# Antibody Fv mutations against glucose-inhibited division protein A

The binder covers a mostly helical surface of glucose-inhibited division protein A from Enterobacteriaceae, where hydrophobic side chains lie beside lysines, glutamines and a short serine-glycine loop.

Target sequence: MRSKSSWRNENTLLPATLDYRQVSGLSNEVIAKLNDHKPASIGQASRISGVTPAAISILLVWLKKQGMLRRSA

Starting antibody Fv: VH: QVQLQQPGADLVRPGVSVKLSCKASGYTFTNHDMNWVKQRPGQGLEWIGMISPYRDFTRLSQKFKDKATLTVDKSSSTAYMQLSSPTSEDSAVYYCARERGPSFALDYWGQGTLVTVSA VL: DIVLTQSPASLTVSLGQRATISCRASKSVDVGVLSLLEWYQQKPGQPPKLLIYRASNLASGIPARFSGSGSRTDFTLTINPVEADDVATYYCQQLADLPDTFGGGTKLEIK

Computed backbone of the complex, before any changes:
């Protein structure tokens, strides 16, 4: 059975070594939270207090541009 | 004062590869992806591809995968695009343009290099 | 590839009037809560200049008589009032899916 979430907001992987200061357009607060929590996926990132839906959209676009879009197996 | 400096013109013989330069200043070069855009005379804009100087990573439009090669020299804050095997179809203005950030908006553009491939 | 269709291809307006330019995408250009649709102005002999980013946000230094609206597949650039300096070709660009694509352009003239 195939998932309907193609880019798969929840399941999209985040690189363990990503320094979120590189993601232009994120606020300093969001950068600090993402670097501190080191979420493994977009779903985990979206549940961090202070990480807004706009920040998640920015992150998804940045990952796509960098060729880093991957989903959990 | 962000600036992207491109040579104004380049006259190219058919089949002789050409390497176009785009010298960036006024910002941290590795913080912004660089895009290349083609515009034939009197026509619209066509995205060629982008390069991330941070990772030295590129993405090319499928149309240009065998035509263009994107590189950067971080030490000189310069982006390059090489056109291989130019034909008259490659005669155009080639712009470099900096991405503002994750939105991909191209907030600063070079003046463009007019490439003329002699028929 | 996402195809952007601009209409009209050209328009002529009087000084002080409203100009409205449409951009329609073949697929939604929304990513989450953001519409990744940009507008550019290009005057003859010049590079394009960013006017509007993320559908409706004015770029730095752009006068408030330019505005953008829309979401998903239907977007509008409005110039009100039109001034002589606005003679140019206007392009939309989508950034939601690679490859990036531009609309075919809309040429604005003053009569």
């Amino acid at each position: 059975m195939r998932s309907k979430s193609s880019w798969r907001n929840e399941n999209t992987l985040l690189p363990a070594t990503l320094d979120y200061r590189q993601v232009s357009g994120l606020s300093n607060e969001v950068i600090a939270k993402l670097n501190d929590h080191k979420p493994a996926s977009i779903g985990q990132a979206s549940r961090i207090s202070g990480v807004t839906p706009a920040a998640i959209s920015i992150l998804l676009v940045w990952l796509k541009k960098q060729g880093m879009l991957r989903r959990s197996a | 004062q962000v600036q992207l400096q491109q040579p104004g013109a380049d006259l190219v013989r058919p089949g002789v590869s050409v390497k176009l330069s785009c010298k960036a200043s006024g910002y941290t070069f590795t913080n912004h992806d660089m895009n290349w855009v083609k515009q034939r005379p009197g026509q619209g804009l066509e995205w060629i591809g982008m390069i991330s100087p941070y990772r030295d990573f590129t993405r090319l439009s499928q149309k240009f995968k065998d035509k263009a090669t994107l590189t950067v020299d971080k030490s000189s804050s310069t982006a390059y695009m090489q056109l291989s095997s130019p034909t008259s179809e490659d005669s155009a203005v080639y712009y470099c343009a900096r991405e503002r950030g994750p939105s991909f908006a191209l907030d600063y553009w070079g003046q463009g290099t007019l490439v003329t491939v002699s028929a | 590839d996402i195809v952007l269709t601009q209409s009209p291809a050209s328009l002529t307006v009087s000084l002080g009037q409203r100009a409205t330019i449409s951009c329609r995408a073949s697929k939604s250009v929304d990513v989450g809560v953001l519409s990744l649709l940009e507008w550019y102005q290009q005057k003859p002999g010049q590079p394009p200049k960013l006017l509007i980013y993320r559908a409706s946000n004015l770029a730095s230094g752009i006068p408030a008589r330019f505005s953008g609206s829309g979401s998903r597949t239907d977007f509008t650039l409005t110039i009100n009032p039109v001034e002589a300096d606005d003679v140019a070709t206007y392009y939309c660009q989508q950034l939601a899916d690679l490859p990036d694509t531009f609309g075919g352009g809309t040429k604005l003239e003053i009569k």

All structures and outcomes here are computational predictions, untested by experiment. Numbering is sequential along each chain and follows no antibody scheme. Binder residues carry the prefix VH or VL, and unprefixed residues belong to the target. Each round mutates the best design so far, called the baseline.

## The heavy-chain loops and CDR-L3

Round 1 makes VH P102->I in CDR-H3. In its presence, predicted binding appears unaffected. The proline rests against target S24, I58 and W62, whereas isoleucine only grazes G25 and I58. Hydrogen bonds to Q22 and Q66 also disappear, but VH F104 gains contact with W62, which may compensate. The starting design remains the baseline.

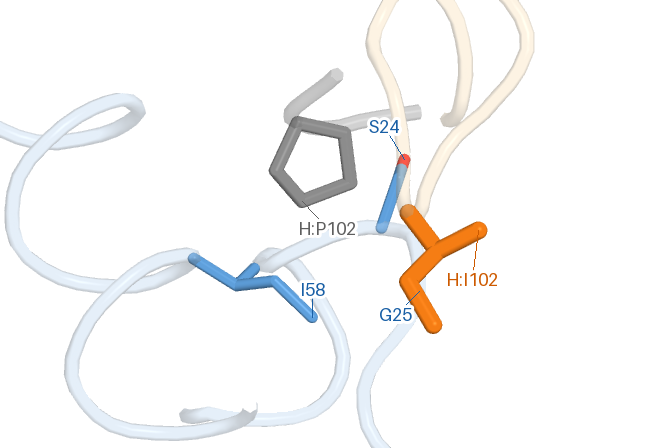
VH P102->I near target S24, G25 and I58, with the old binder laid onto the new pose, the old side chain gray, the new one orange and target residues blue. Here and below, any dashes link polar atoms that lie close in one sampled model; only those that persist from model to model count as bonds in the text.

Once VH Y54->T and VH F57->Y are made in round 2, the binder is predicted to grip about as tightly as the baseline. Both lie in CDR-H2. The short threonine gives up the tyrosine's hydrogen bond and packing with Q22, while VH Y57 keeps a ring against Q66 and G67. The bond to Q22 therefore seems dispensable. Neither mutation is kept.

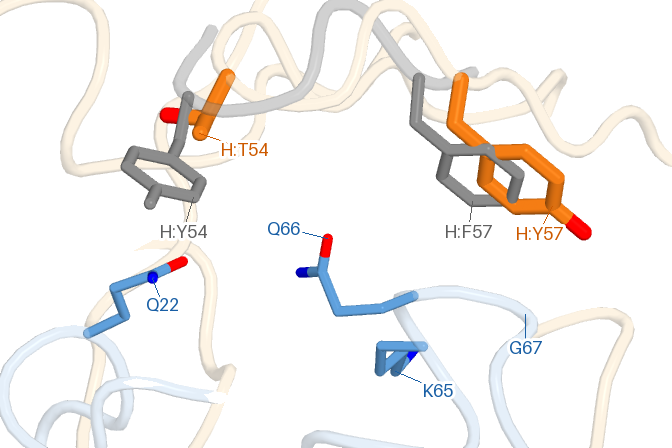
VH Y54->T and VH F57->Y with target Q22, K65, Q66 and G67.

Round 3 pairs VH D33->W in CDR-H1 with VL D97->E in CDR-L3, which keeps computed affinity at baseline. Tryptophan lies against Q66 instead of hydrogen bonding to it, and the longer glutamate reaches K64 to form a salt bridge. CDR-H2 loses hydrogen bonds to Q22 and Q66, so gains and losses may cancel. The pair is set aside.

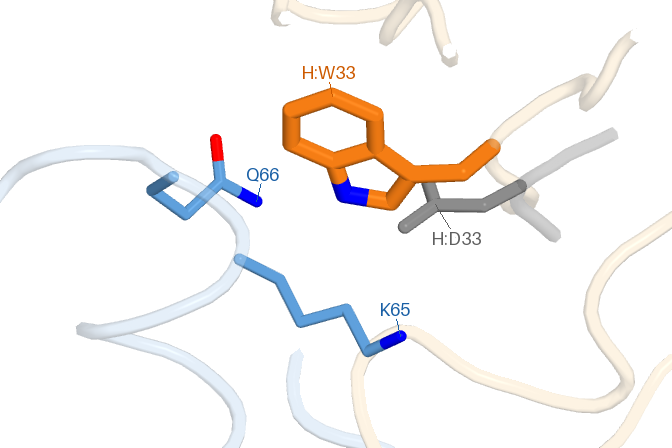
VH D33->W beside target K65 and Q66.

For VH F57->I with VL D97->Y in round 4, the model expects binding to fall. Beforehand, the phenylalanine covers Q66 and G67, and the aspartate sits at the edge of K64. The mutant cannot be placed reliably on the target, so contacts cannot explain the decline or assign it to either mutation. Both are dropped.

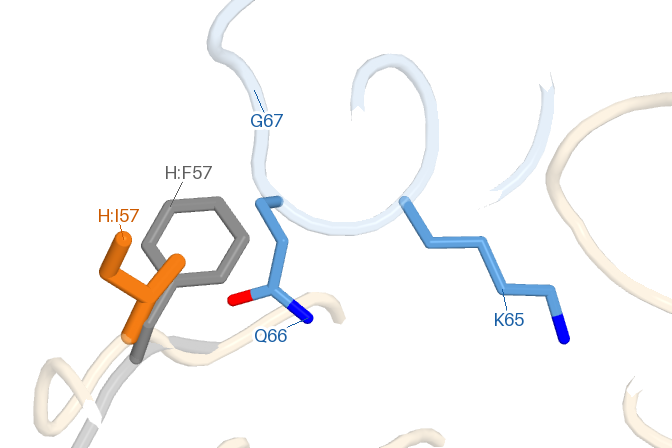
VH F57->I with target K65, Q66 and G67.

With VL L98->E present in round 5, modelled binding appears unchanged. Like the leucine, this CDR-L3 glutamate only brushes K64, and it forms no salt bridge despite its complementary charge. Hydrogen bonds from VH S52 to Q66 and from the VH R100 backbone to S24 vanish at little apparent cost. The leucine stays.

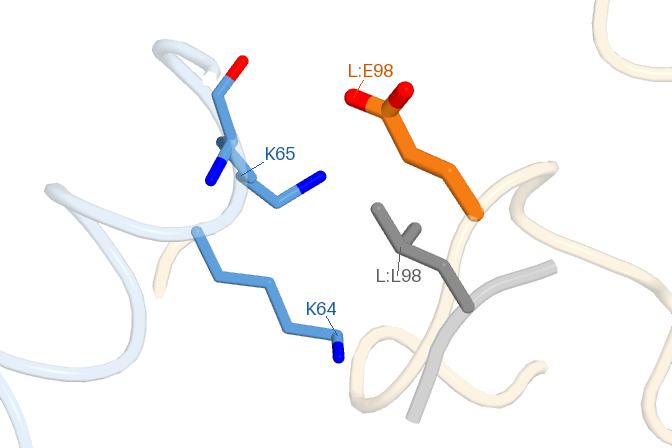
VL L98->E near target K64 and K65.

Once round 6 introduces VH P102->L, VL L34->Y and VL L98->D, the expected grip is about as tight as before. In a shifted pose, VH L102 lies against S24 and G25, giving up the proline's contacts with I58 and W62. VL Y34 in CDR-L1 keeps the contact with S57 and adds I58, while VL D98 finds no stable partner. Hydrogen bonds to Q66 and S24 are lost, and none of the mutations is retained.

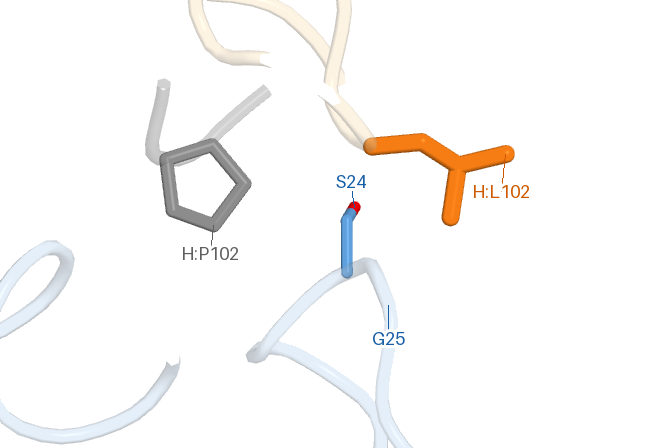
VH P102->L near target S24 and G25, with the old binder laid onto the new pose.

Round 7 combines VH F57->Q, VH F104->E and VL A96->Y, leaving predicted affinity at baseline. Replacing the phenylalanines removes packing with Q66 and G67 in CDR-H2, and with V61 and K65 in CDR-H3. VL Y96 keeps its backbone hydrogen bond to K64 and also leans on that lysine. The pose moves and sheds hydrogen bonds to Q66, so the contacts do not readily explain the even result. The baseline is unchanged.

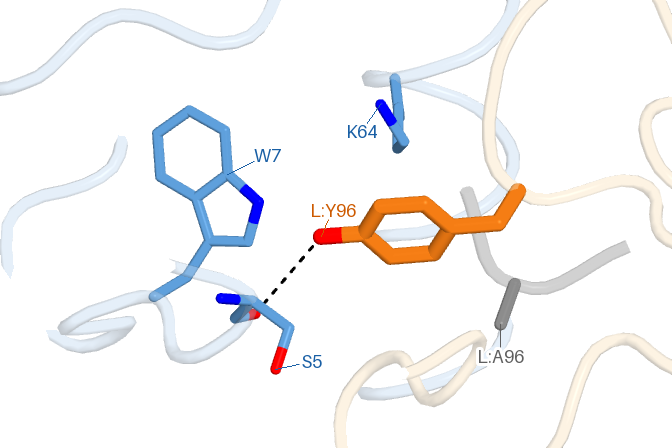
VL A96->Y with target S5, W7 and K64.

## The rim at Q22 and the surroundings of K65

For VH Y54->R with VH R100->N in round 8, the model expects binding to rise sharply. VH R54 stays against Q22 without the tyrosine's hydrogen bond. In CDR-H3, VH N100 loses the backbone bond to S24 and has no lasting target contact. Elsewhere, VH R55 settles against W62 and Q66, and VH F104 takes over contact with I58 from VH P102. The benefit may come from this repacking of neighbours, though neither mutation can be credited alone. Both enter the baseline.

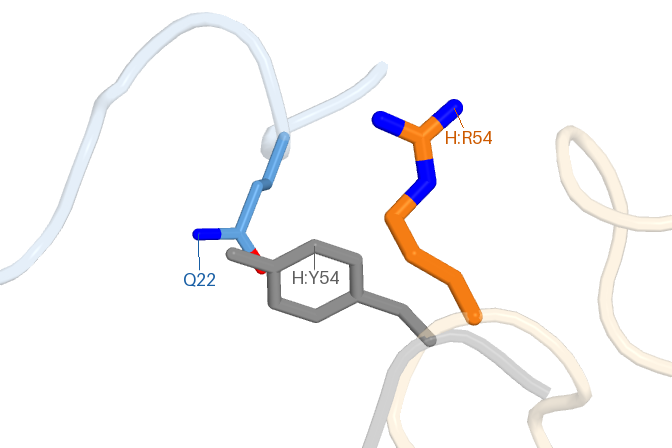
VH Y54->R beside target Q22.

In the presence of VH R55->N, VL L36->M and VL D100->Y in round 9, predicted binding appears enhanced. The asparagine abandons the arginine's contacts with W62, Q66 and M68, and the methionine meets V61 as the leucine does. In CDR-L3, VL Y100 exchanges a salt bridge with K65 for a glancing contact.

That lysine gains other partners: VH D33 switches from Q66 to form a salt bridge with it, and VH M50 closes against it. VH R59 also hydrogen bonds to the K64 backbone. A better arrangement around K65 plausibly explains the gain, and all three mutations are carried forward.

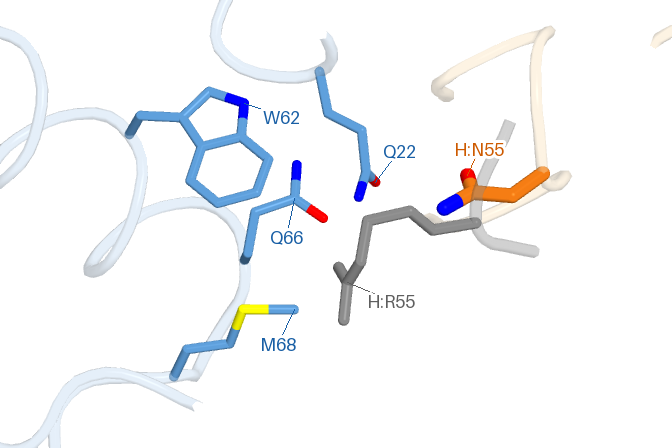
VH R55->N with target Q22, W62, Q66 and M68.

Once VH D33->P and VH E99->G are made in round 10, the binder is predicted to grip far more loosely. Each original carboxylate, in CDR-H1 and CDR-H3 respectively, forms a salt bridge with K65. Proline only skims K65 and Q66, and glycine has no steady partner. The pose shifts, and new CDR-H2 hydrogen bonds to Q22 and Q66 do not make up the loss. Removing the lysine's charge partners is a likely cause, although proline and glycine may also reshape the loops. The acids are retained.

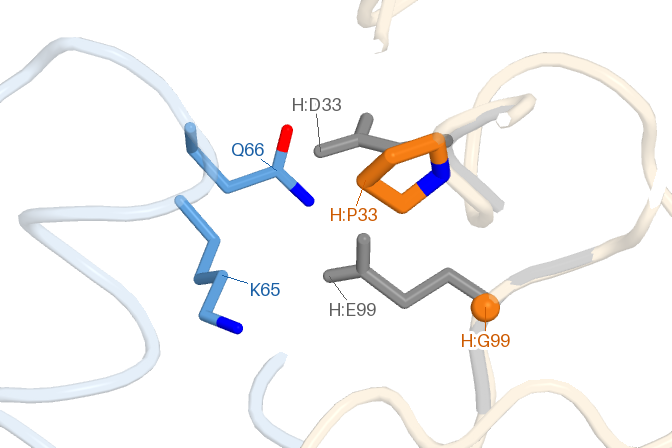
VH D33->P and VH E99->G near target K65 and Q66, with the old binder laid onto the new pose.

## The S24 loop and the helix face around I58

Round 11 makes VH G101->P in CDR-H3, which holds computed affinity at baseline. Glycine is only just within reach of S24 and G25, whereas the proline ring sits against S24. VH F104 meanwhile loses contact with W62, possibly offsetting that gain. The glycine stays.

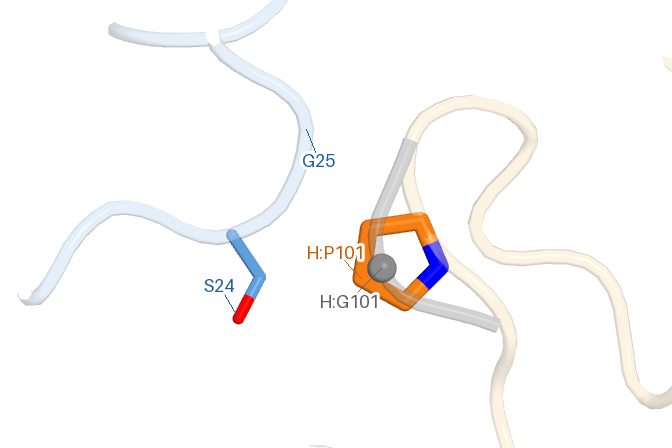
VH G101->P beside target S24 and G25.

For VL L34->F in round 12, the model expects binding to rise. Leucine contacts only S57, while the phenyl ring spans A54, S57 and I58, suggesting that a broad, flat side chain covers this helix better. Tyrosine also reaches I58 in round 6, where accompanying mutations obscure its effect. VL L98 and VL Y100 now close against K65, although VH R59 and VL V31 lose hydrogen bonds to K64 and S57, respectively. This single mutation joins the baseline.

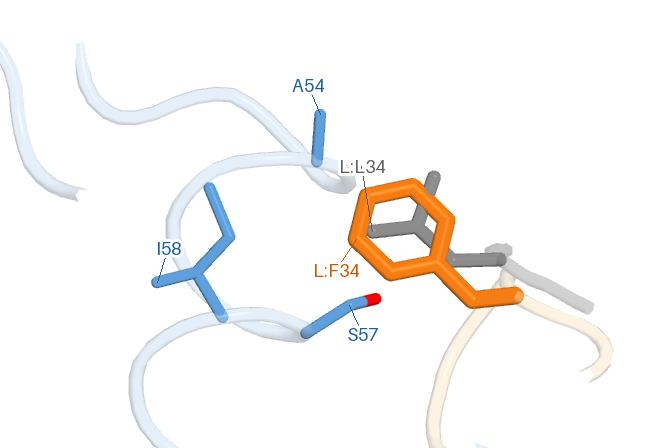
VL L34->F with target A54, S57 and I58.

With VH F104->Q present in round 13, modelled binding appears diminished. Phenylalanine bridges the hydrophobic patch of I58, V61 and W62, but glutamine retains only V61, and VL Y100 loses its packing with K65. A polar amide seems a poorer match for the patch in this pose. Glutamate here is tolerated in round 7, but with other mutations and a shifted pose. The phenylalanine is kept.

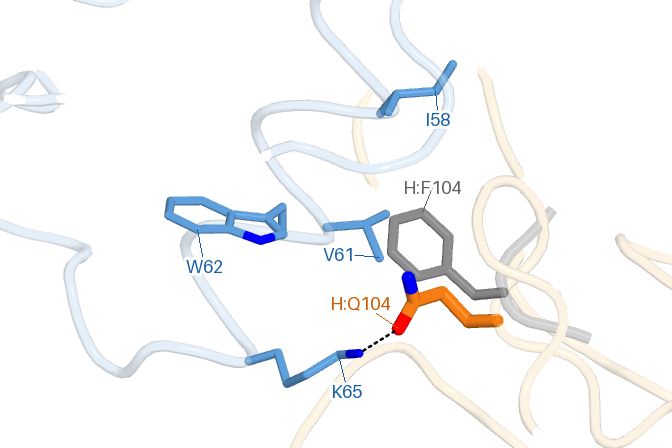
VH F104->Q with target I58, V61, W62 and K65.

## CDR-L3 at the lysines and CDR-H2 at the rim

Once VL Y100->S is made in round 14, the binder is expected to hold the target more loosely. Tyrosine lies along K65, whereas the small serine makes no stable contact. VH M50 also leaves K65, and VH F104 gains contact with it. Lysine has a long hydrocarbon stem, which an aromatic ring may be well suited to cover. The mutation is discarded.

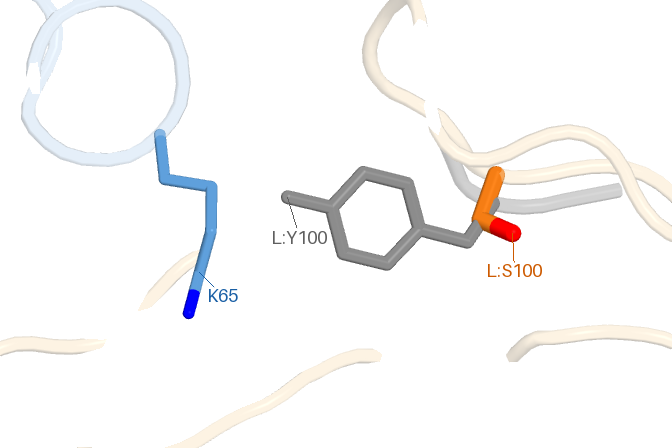
VL Y100->S near target K65.

Against the same baseline, VL Y100->L in round 15 greatly lowers predicted affinity. Leucine also fails to engage K65, and VH F104 again replaces VH M50 against the lysine. Hydrophobicity alone thus seems insufficient, and the ring's shape or reach may matter. The contacts do not explain why leucine fares worse than serine. The tyrosine remains.

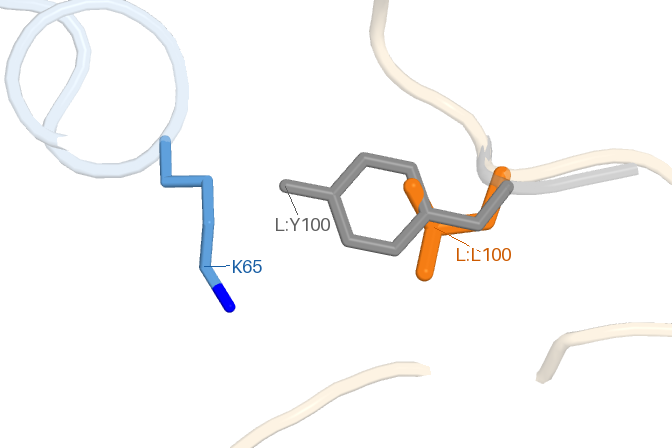
VL Y100->L near target K65.

For VH R54->L, VL A96->L and VL L98->A in round 16, the model expects binding to fall. VH L54 rests against Q22, where the arginine by now only grazes R21 and Q22. VL L96 contacts K64 but loses the backbone hydrogen bond to it, and VL A98 gives up the leucine's contact with K65. These CDR-L3 losses may outweigh a new contact between VH F57 and K65, though the mutations cannot be separated. None is adopted.

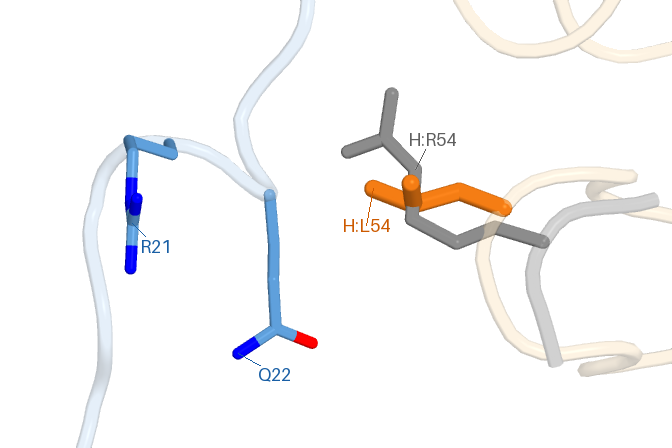
VH R54->L beside target R21 and Q22.

## The whole interface

The best design is the baseline reached in round 12. It carries VH Y54->R, VH R55->N, VH R100->N, VL L34->F, VL L36->M and VL D100->Y. Its interface is confidently modelled, and its predicted binding is far better than that of the starting design.

Final sequence: VH: QVQLQQPGADLVRPGVSVKLSCKASGYTFTNHDMNWVKQRPGQGLEWIGMISPRNDFTRLSQKFKDKATLTVDKSSSTAYMQLSSPTSEDSAVYYCARENGPSFALDYWGQGTLVTVSA VL: DIVLTQSPASLTVSLGQRATISCRASKSVDVGVFSMLEWYQQKPGQPPKLLIYRASNLASGIPARFSGSGSRTDFTLTINPVEADDVATYYCQQLADLPYTFGGGTKLEIK

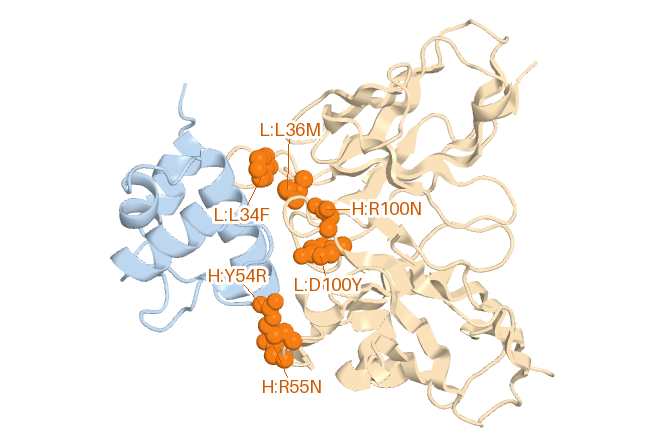
The final complex, with the target pale blue, the binder pale orange and side chains that differ from the start as orange spheres.

The predictions favor a binder that surrounds target K65 with both charge and packing. Acidic VH D33 and VH E99 supply salt bridges, VH M50, VL L98 and aromatic VL Y100 lie against the lysine, and VH R59 hydrogen bonds to its backbone. Neighbouring K64 takes a salt bridge from VL D97 and a hydrogen bond from the VL A96 backbone.

Along the helix from A54 to W62, the predictions favor phenylalanine at VL 34 and VH 104, supported by hydrophobic VL V31, VL V33 and VL M36. VH R54 and VH N100 are favored as a pair despite little direct contact, while hydrogen bonds to Q22 and Q66 appear expendable. In this pose, the predictions argue against removing the acids at VH 33 and VH 99 together, placing glutamine at VH 104, or replacing the VL Y100 ring with a small or aliphatic side chain.